# Designing a minibinder for LptC

The target is the LPS export ABC transporter periplasmic protein LptC from Bacteroidota.

Target sequence: MINLLKNSKQLYAAAILTGCCFLLACENDADKVKDWTKKVIMQEEATDIDSYLSQNGVMKARLKAPKMIRFYADTIYVEFPQTLHVDFYDDSTQIESRLDCRYGKYFESINKVYLRDSVVVITVKGDTLRSPDLWWDQNSKMFYTDKYAIYHGIGKQIYGGKGLTATQDLSSVIFNQPEGTVQMSQNGLPK

Starting binder sequence: MKPLKIRAKNPDNPVVKAVAERYRAAQQPGTEVEIEADGDIVDVTVRDKDNPGDELFIRYRFVN

Predicted complex (target, then binder):
């Protein structure tokens, strides 16, 4: 006697597993028989990066790095593991500030760059911001960190004990819990 | 929102094909991507279709 239908529970289990696989295929099926079967995790390696960002037809930033790795994971992100340099431009296409760090990580889906390992921002006026890390939000054109950061301006040094938020040209810097040494350079008051 | 569009100047070039497939996998709707390669030097231009003045240009040396 034939027992081909002896275990309907095994058939349901097999169908569920098959359905899960086909659900992924169906969701990506904008309907292309494409590369959805490839591994989700892969890497793309490049060197000698030179990149320009324009907004409203005006160049806003130039990024240079010796190495770039793009990761295709649950989110797509890019690493710059061997230094990163960015020139930021004003509306007249003149450099307003420069940023250097040893490591950058760009999260494409949210247009944010995480920068770390000796982050330095220097403006055309000579103001400097130093931080162990810094987020760059490309949509708001802001820098921010929750780490201890150091700002040097003319005649002052300000420490952002719990971080800061700043414009790309450092014309506006808001410290979360500032600590500071104020040089009393213009007075006989200090004694 | 407009679908992703990719243009490749030398579509039979294996480097151009590899880069194009990676941009398709990224699934960035509303963008237009132009890809060109000369040997292992790749130029990619990414434009926002709704805001064409919003553009990213990338030149790099392809490794893998």

All structures and outcomes here are computed, with a model's rating of the interface standing in for measurement.

## Round 1

L56F, F57M and V63Y alter the binder's fourth strand. Leu56 rests on target Leu53 and Phe57 on target Tyr52, while Val63 lies against target Glu45 and Ala46 and pairs backbones with Glu45.

The variant scores far below the starting design, which remains the parent. The binder shifts, Phe56 only grazes the target, and binder positions 63 and 64 lose their backbone hydrogen bonds to Glu45. Loosened strand pairing may explain the drop.

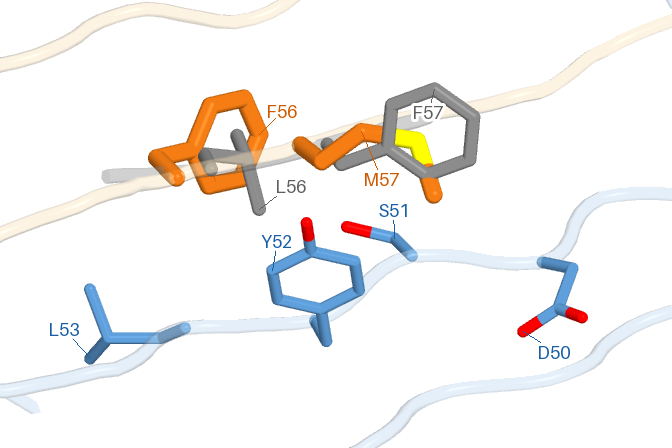
F57M and L56F near target Ser51, Tyr52 and Leu53, with old side chains gray, new ones orange and target residues blue. Dashes in these pictures mark polar contacts in a single prediction; only those that persist from model to model count as bonds in the text.

## Round 2

I58N, Y60R and V63M change the same strand. Binder Ile58 contacts target Ser51, Tyr60 covers target Ala46 and Ile49, and Val63 sits at target Glu45 and Ala46.

This combination falls far below the parent, and the model cannot place it reliably. Putting a charge against nonpolar Ala46 and Ile49 is a plausible cost, though no change is isolated.

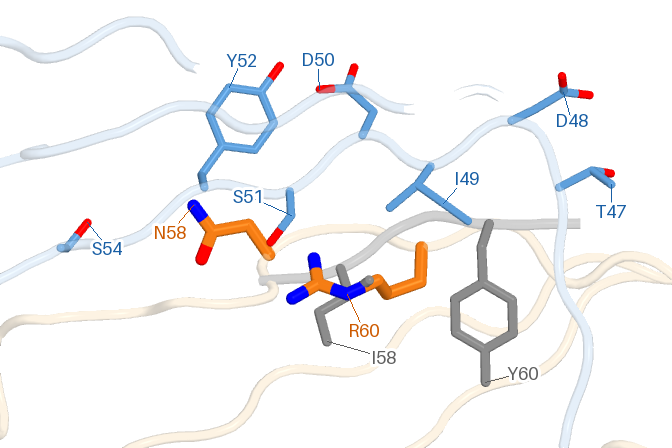
Y60R and I58N, overlaid on the parent's pose, near target Ile49, Asp50 and Ser51.

## Round 3

G53A adds a methyl group to a binder loop whose backbone bonds to target Asn56 and Gly57. F57L removes the ring lying on target Tyr52.

The pair scores below the parent. The backbone bonds survive, Ala53 touches Asn56, and Leu57 still meets Tyr52, so the contacts offer no clear explanation. Glycine's flexibility or the aromatic ring may matter.

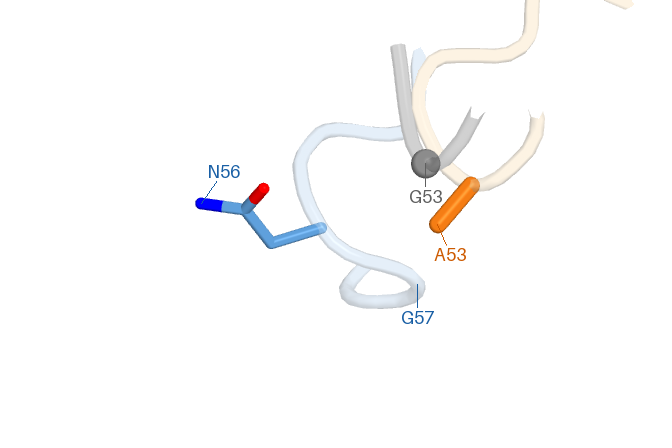
G53A beside target Asn56 and Gly57.

## Round 4

V15I in the binder's first helix and T31V in its second strand change residues without lasting target contact. I58N replaces the isoleucine against target Ser51.

Together they score above the parent and are carried forward. In a shifted pose, Asn58 hydrogen-bonds to Ser51 and binder Arg61 settles against target Thr47, although binder Phe57 loses its backbone bond to Ser51. An amide plausibly suits the serine hydroxyl, but the credit cannot be divided. Round 2's drop now looks more attributable to its other changes.

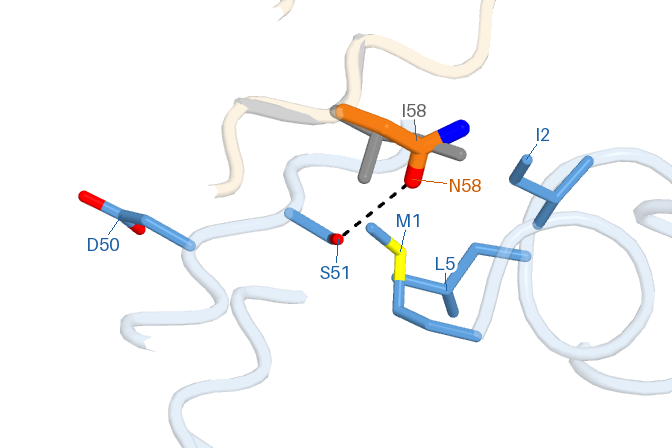
I58N near target Asp50 and Ser51, with the old binder overlaid on the new pose.

## Round 5

The changes are D54T, R61Y and V63K. Binder Asp54 bonds to the backbone of target Asn56. Arg61 pairs with target Thr47 and forms a salt bridge with target Asp48, and Val63 contacts target Glu45 and Ala46.

The result lands far below the parent, with no dependable pose. Tyrosine cannot keep the salt bridge, which may be part of the cost.

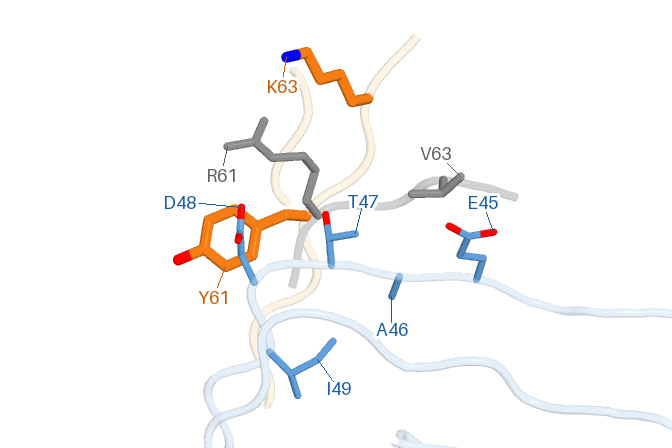
R61Y and V63K, overlaid on the parent's pose, near target Glu45, Thr47 and Asp48.

## Round 6

D54E lengthens the binder side chain that bonds to target Asn56. N58Y replaces the partner of target Ser51, and Y60S removes the ring over target Ala46 and Ile49.

The parent again stays, as the variant scores far below it and its placement is uncertain. Serine is probably too small to cover that nonpolar patch, though the other changes could contribute.

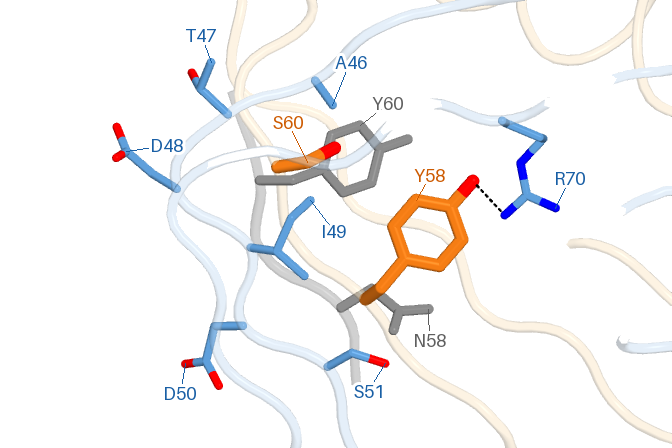
Y60S and N58Y near target Ala46, Ile49 and Ser51.

## Round 7

Q28L changes a binder loop residue with no stable target contact. N64R replaces the binder's last residue, which hydrogen-bonds to the backbone of target Glu45.

This design comes in below the parent. The pose moves, and neither new residue holds on to the target. The end of the strand may have lost its anchor.

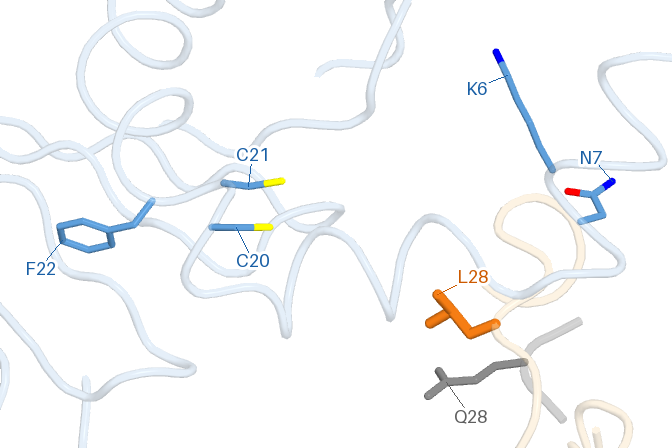
Q28L with target Lys6, Asn7, Cys20, Cys21 and Phe22.

## Round 8

G53N, E55D and Y60W come together. Binder Gly53 pairs backbones with target Asn56 and Gly57, Glu55 does so with target Ser54, and Tyr60 lies on target Ala46 and Ile49.

The variant scores far below the parent. Trp60 covers the same patch and Asp55 keeps its bond, but the binder shifts. Asn53 loses the backbone bond to Asn56, and binder Val63 loses its own to target Glu45. Extra bulk may disturb the pairing at both ends.

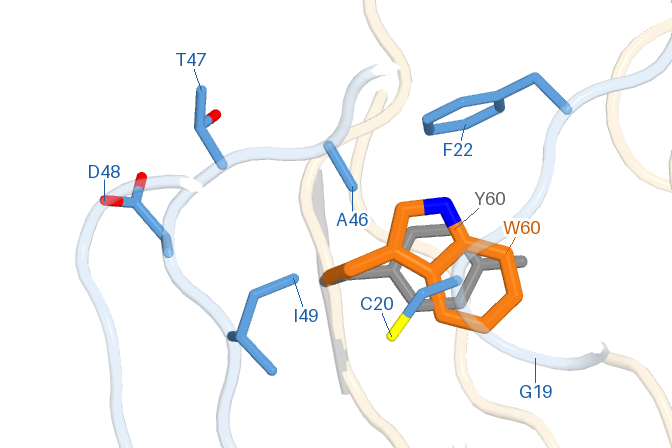
Y60W near target Ala46 and Ile49, with the old binder overlaid on the new pose.

## Round 9

Y60K alone swaps the binder's ring over target Ala46 and Ile49 for a flexible, charged chain.

That puts the design far below the parent, without a trustworthy pose. Here the cost belongs to position 60. Given the arginine, serine and tryptophan variants, the site seems to need a ring of about tyrosine's size.

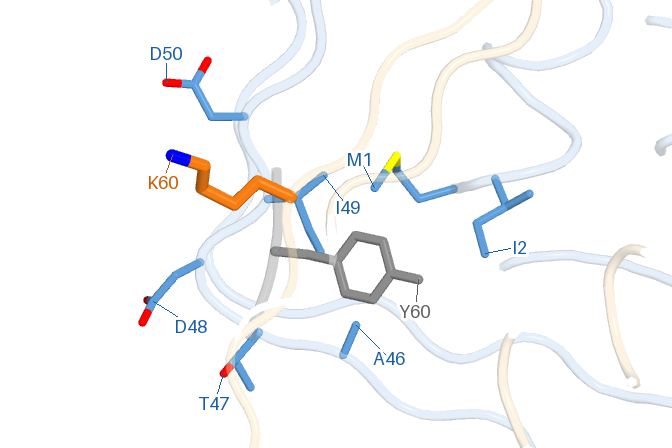
Y60K, overlaid on the parent's pose, near target Ala46 and Ile49.

## Round 10

A25K in the binder's first helix and D48L in its third strand alter residues that make no regular target contact. F57M replaces the ring on target Tyr52.

The set scores below the parent. Lys25 and Leu48 gain no contacts, and Met57 keeps the backbone bond to Tyr52 but no longer packs against it. Losing the contact between rings is a likely contributor.

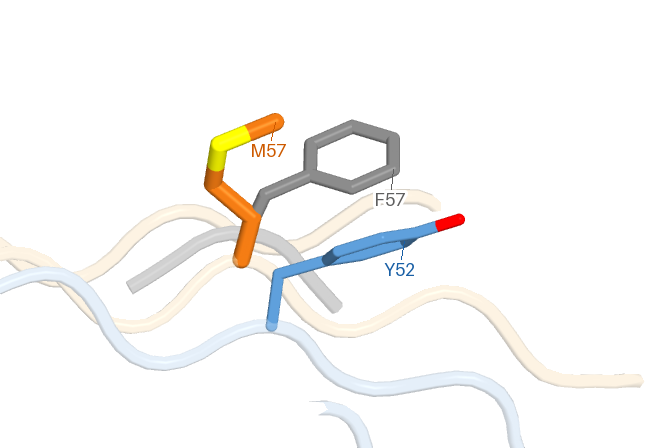
F57M beside target Tyr52.

## Round 11

P29I changes a binder loop residue with no persistent target contact. F57W enlarges the ring on target Tyr52, and Y60D puts an acid at target Ala46 and Ile49.

Far below the parent is where this variant scores, and no reliable pose emerges. A short, charged side chain at position 60 could be enough, so we learn little about Trp57.

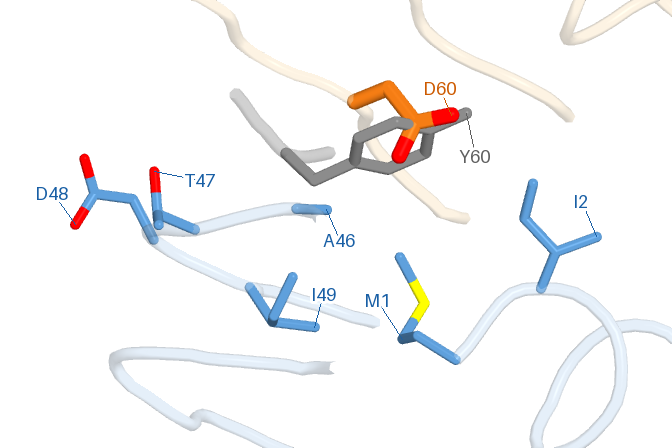
Y60D, overlaid on the parent's pose, near target Ala46, Asp48 and Ile49.

## Round 12

Q27G removes a binder loop side chain that has no sustained contact with the target.

It scores above the parent and is kept. The pose shifts, bringing binder Arg22 and Tyr23 against target Tyr72, and Tyr23 against target Ile76. In exchange, binder Arg22 loses its salt bridge to target Glu44, Arg61 its packing on target Thr47, and Asn64 one of its bonds to target Glu45. Gly27 still makes no contact, so it probably acts indirectly, letting the helix settle onto the target.

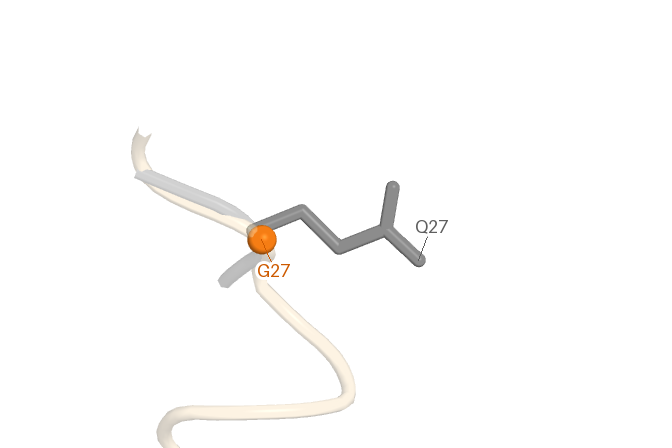
Q27G, with the old binder overlaid on the new pose and no target residue close enough to draw.

## Round 13

V19I lengthens a binder helix residue that just brushes target Glu44 and Tyr72. K49L changes a binder loop residue with no lasting target contact.

The pair scores above the parent and replaces it. Ile19 now packs against Glu44, while binder Arg22 stops doing so. Binder Gln28 moves from target Ser109 to Ile76, and Leu49 makes no contact. Isoleucine's extra carbon may fill a gap, though K49L could help indirectly.

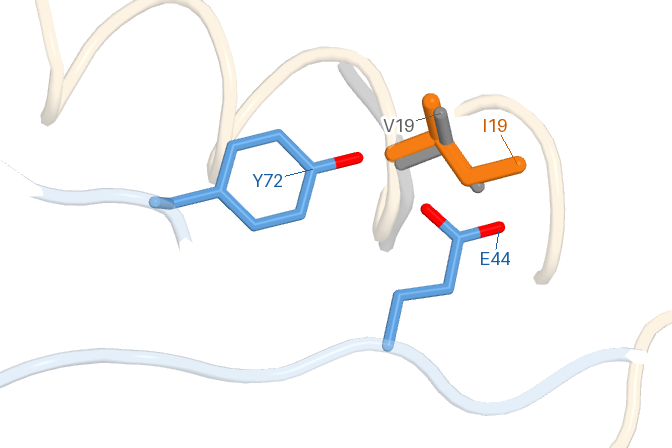
V19I beside target Glu44 and Tyr72.

## Round 14

Q28M replaces the binder glutamine now resting on target Ile76. L49Y changes a binder residue that still makes no contact.

The variant scores below the parent. Met28 touches both Ile76 and target Ser109, and Tyr49 gains nothing. These contacts do not explain the decline, and show that touching more of the target need not help.

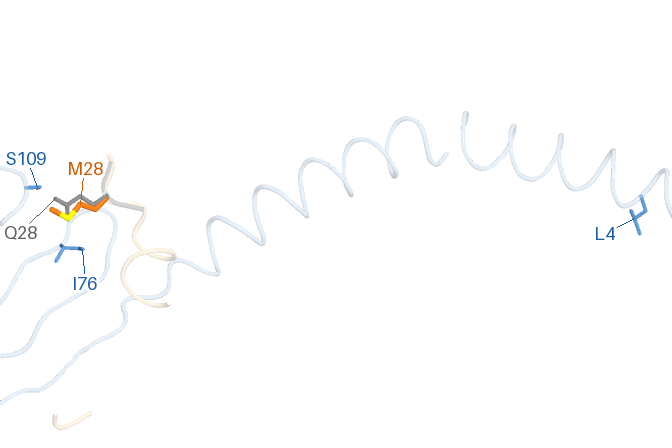
Q28M near target Ile76 and Ser109.

## Round 15

The changes are R22Q, F57L and R59M. Binder Arg22 bonds to the backbone of target Gln43 and lies on target Tyr72. Phe57 contacts target Tyr52, and Arg59 pairs backbones with target Asp50.

This design scores far below the parent and cannot be placed with confidence. Weakening helix and strand contacts together may be responsible.

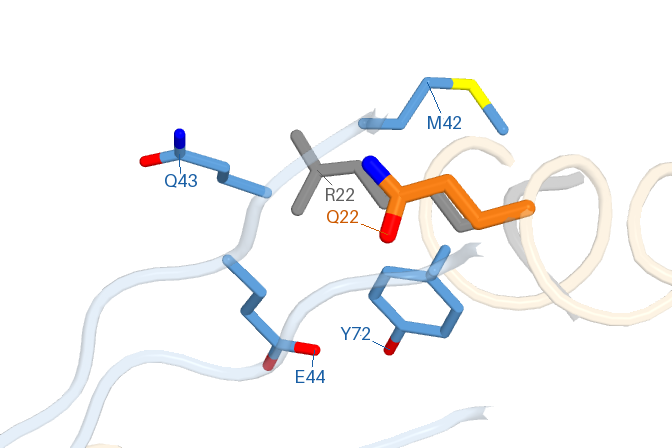
R22Q, overlaid on the parent's pose, near target Gln43 and Tyr72.

## The best design

The round 13 design is the best overall. It carries V15I, V19I, Q27G, T31V, K49L and I58N, scores far above the start, and has a confidently predicted interface.

Final sequence: MKPLKIRAKNPDNPIVKAIAERYRAAGQPGVEVEIEADGDIVDVTVRDLDNPGDELFNRYRFVN

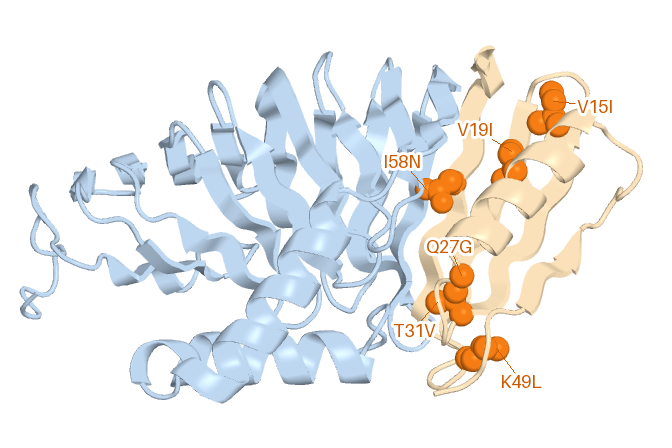
The final complex, with the target pale blue, the binder pale orange and side chains that differ from the start as orange spheres.

## What the target wants

The predictions favor a binder whose residues 53 to 64 pair along the target backbone from Gly57 to Glu45. The clearest side-chain preference is binder Tyr60, which in the final model covers target Ala46, Ile49 and Met68 and hydrogen-bonds to target Glu44 and Arg70.

With less certainty, since these positions changed only in combination, they favor phenylalanine at 57 against target Tyr52, asparagine at 58 for target Ser51, and arginine at 61 for target Asp48. Flexible Gly53, compact Val63 and Asn64 appear to preserve the ends of the pairing.

The binder's helix supplies a second surface, with Ile19 on target Glu44, Arg22 on target Tyr72, and Tyr23 and Ala26 on target Tyr72 and Ile76. Glycine at binder position 27 seems to help seat it.

The predictions argue against charged, small or oversized residues at binder position 60, against losing the ring at 57, and against bulk that disturbs the backbone pairing.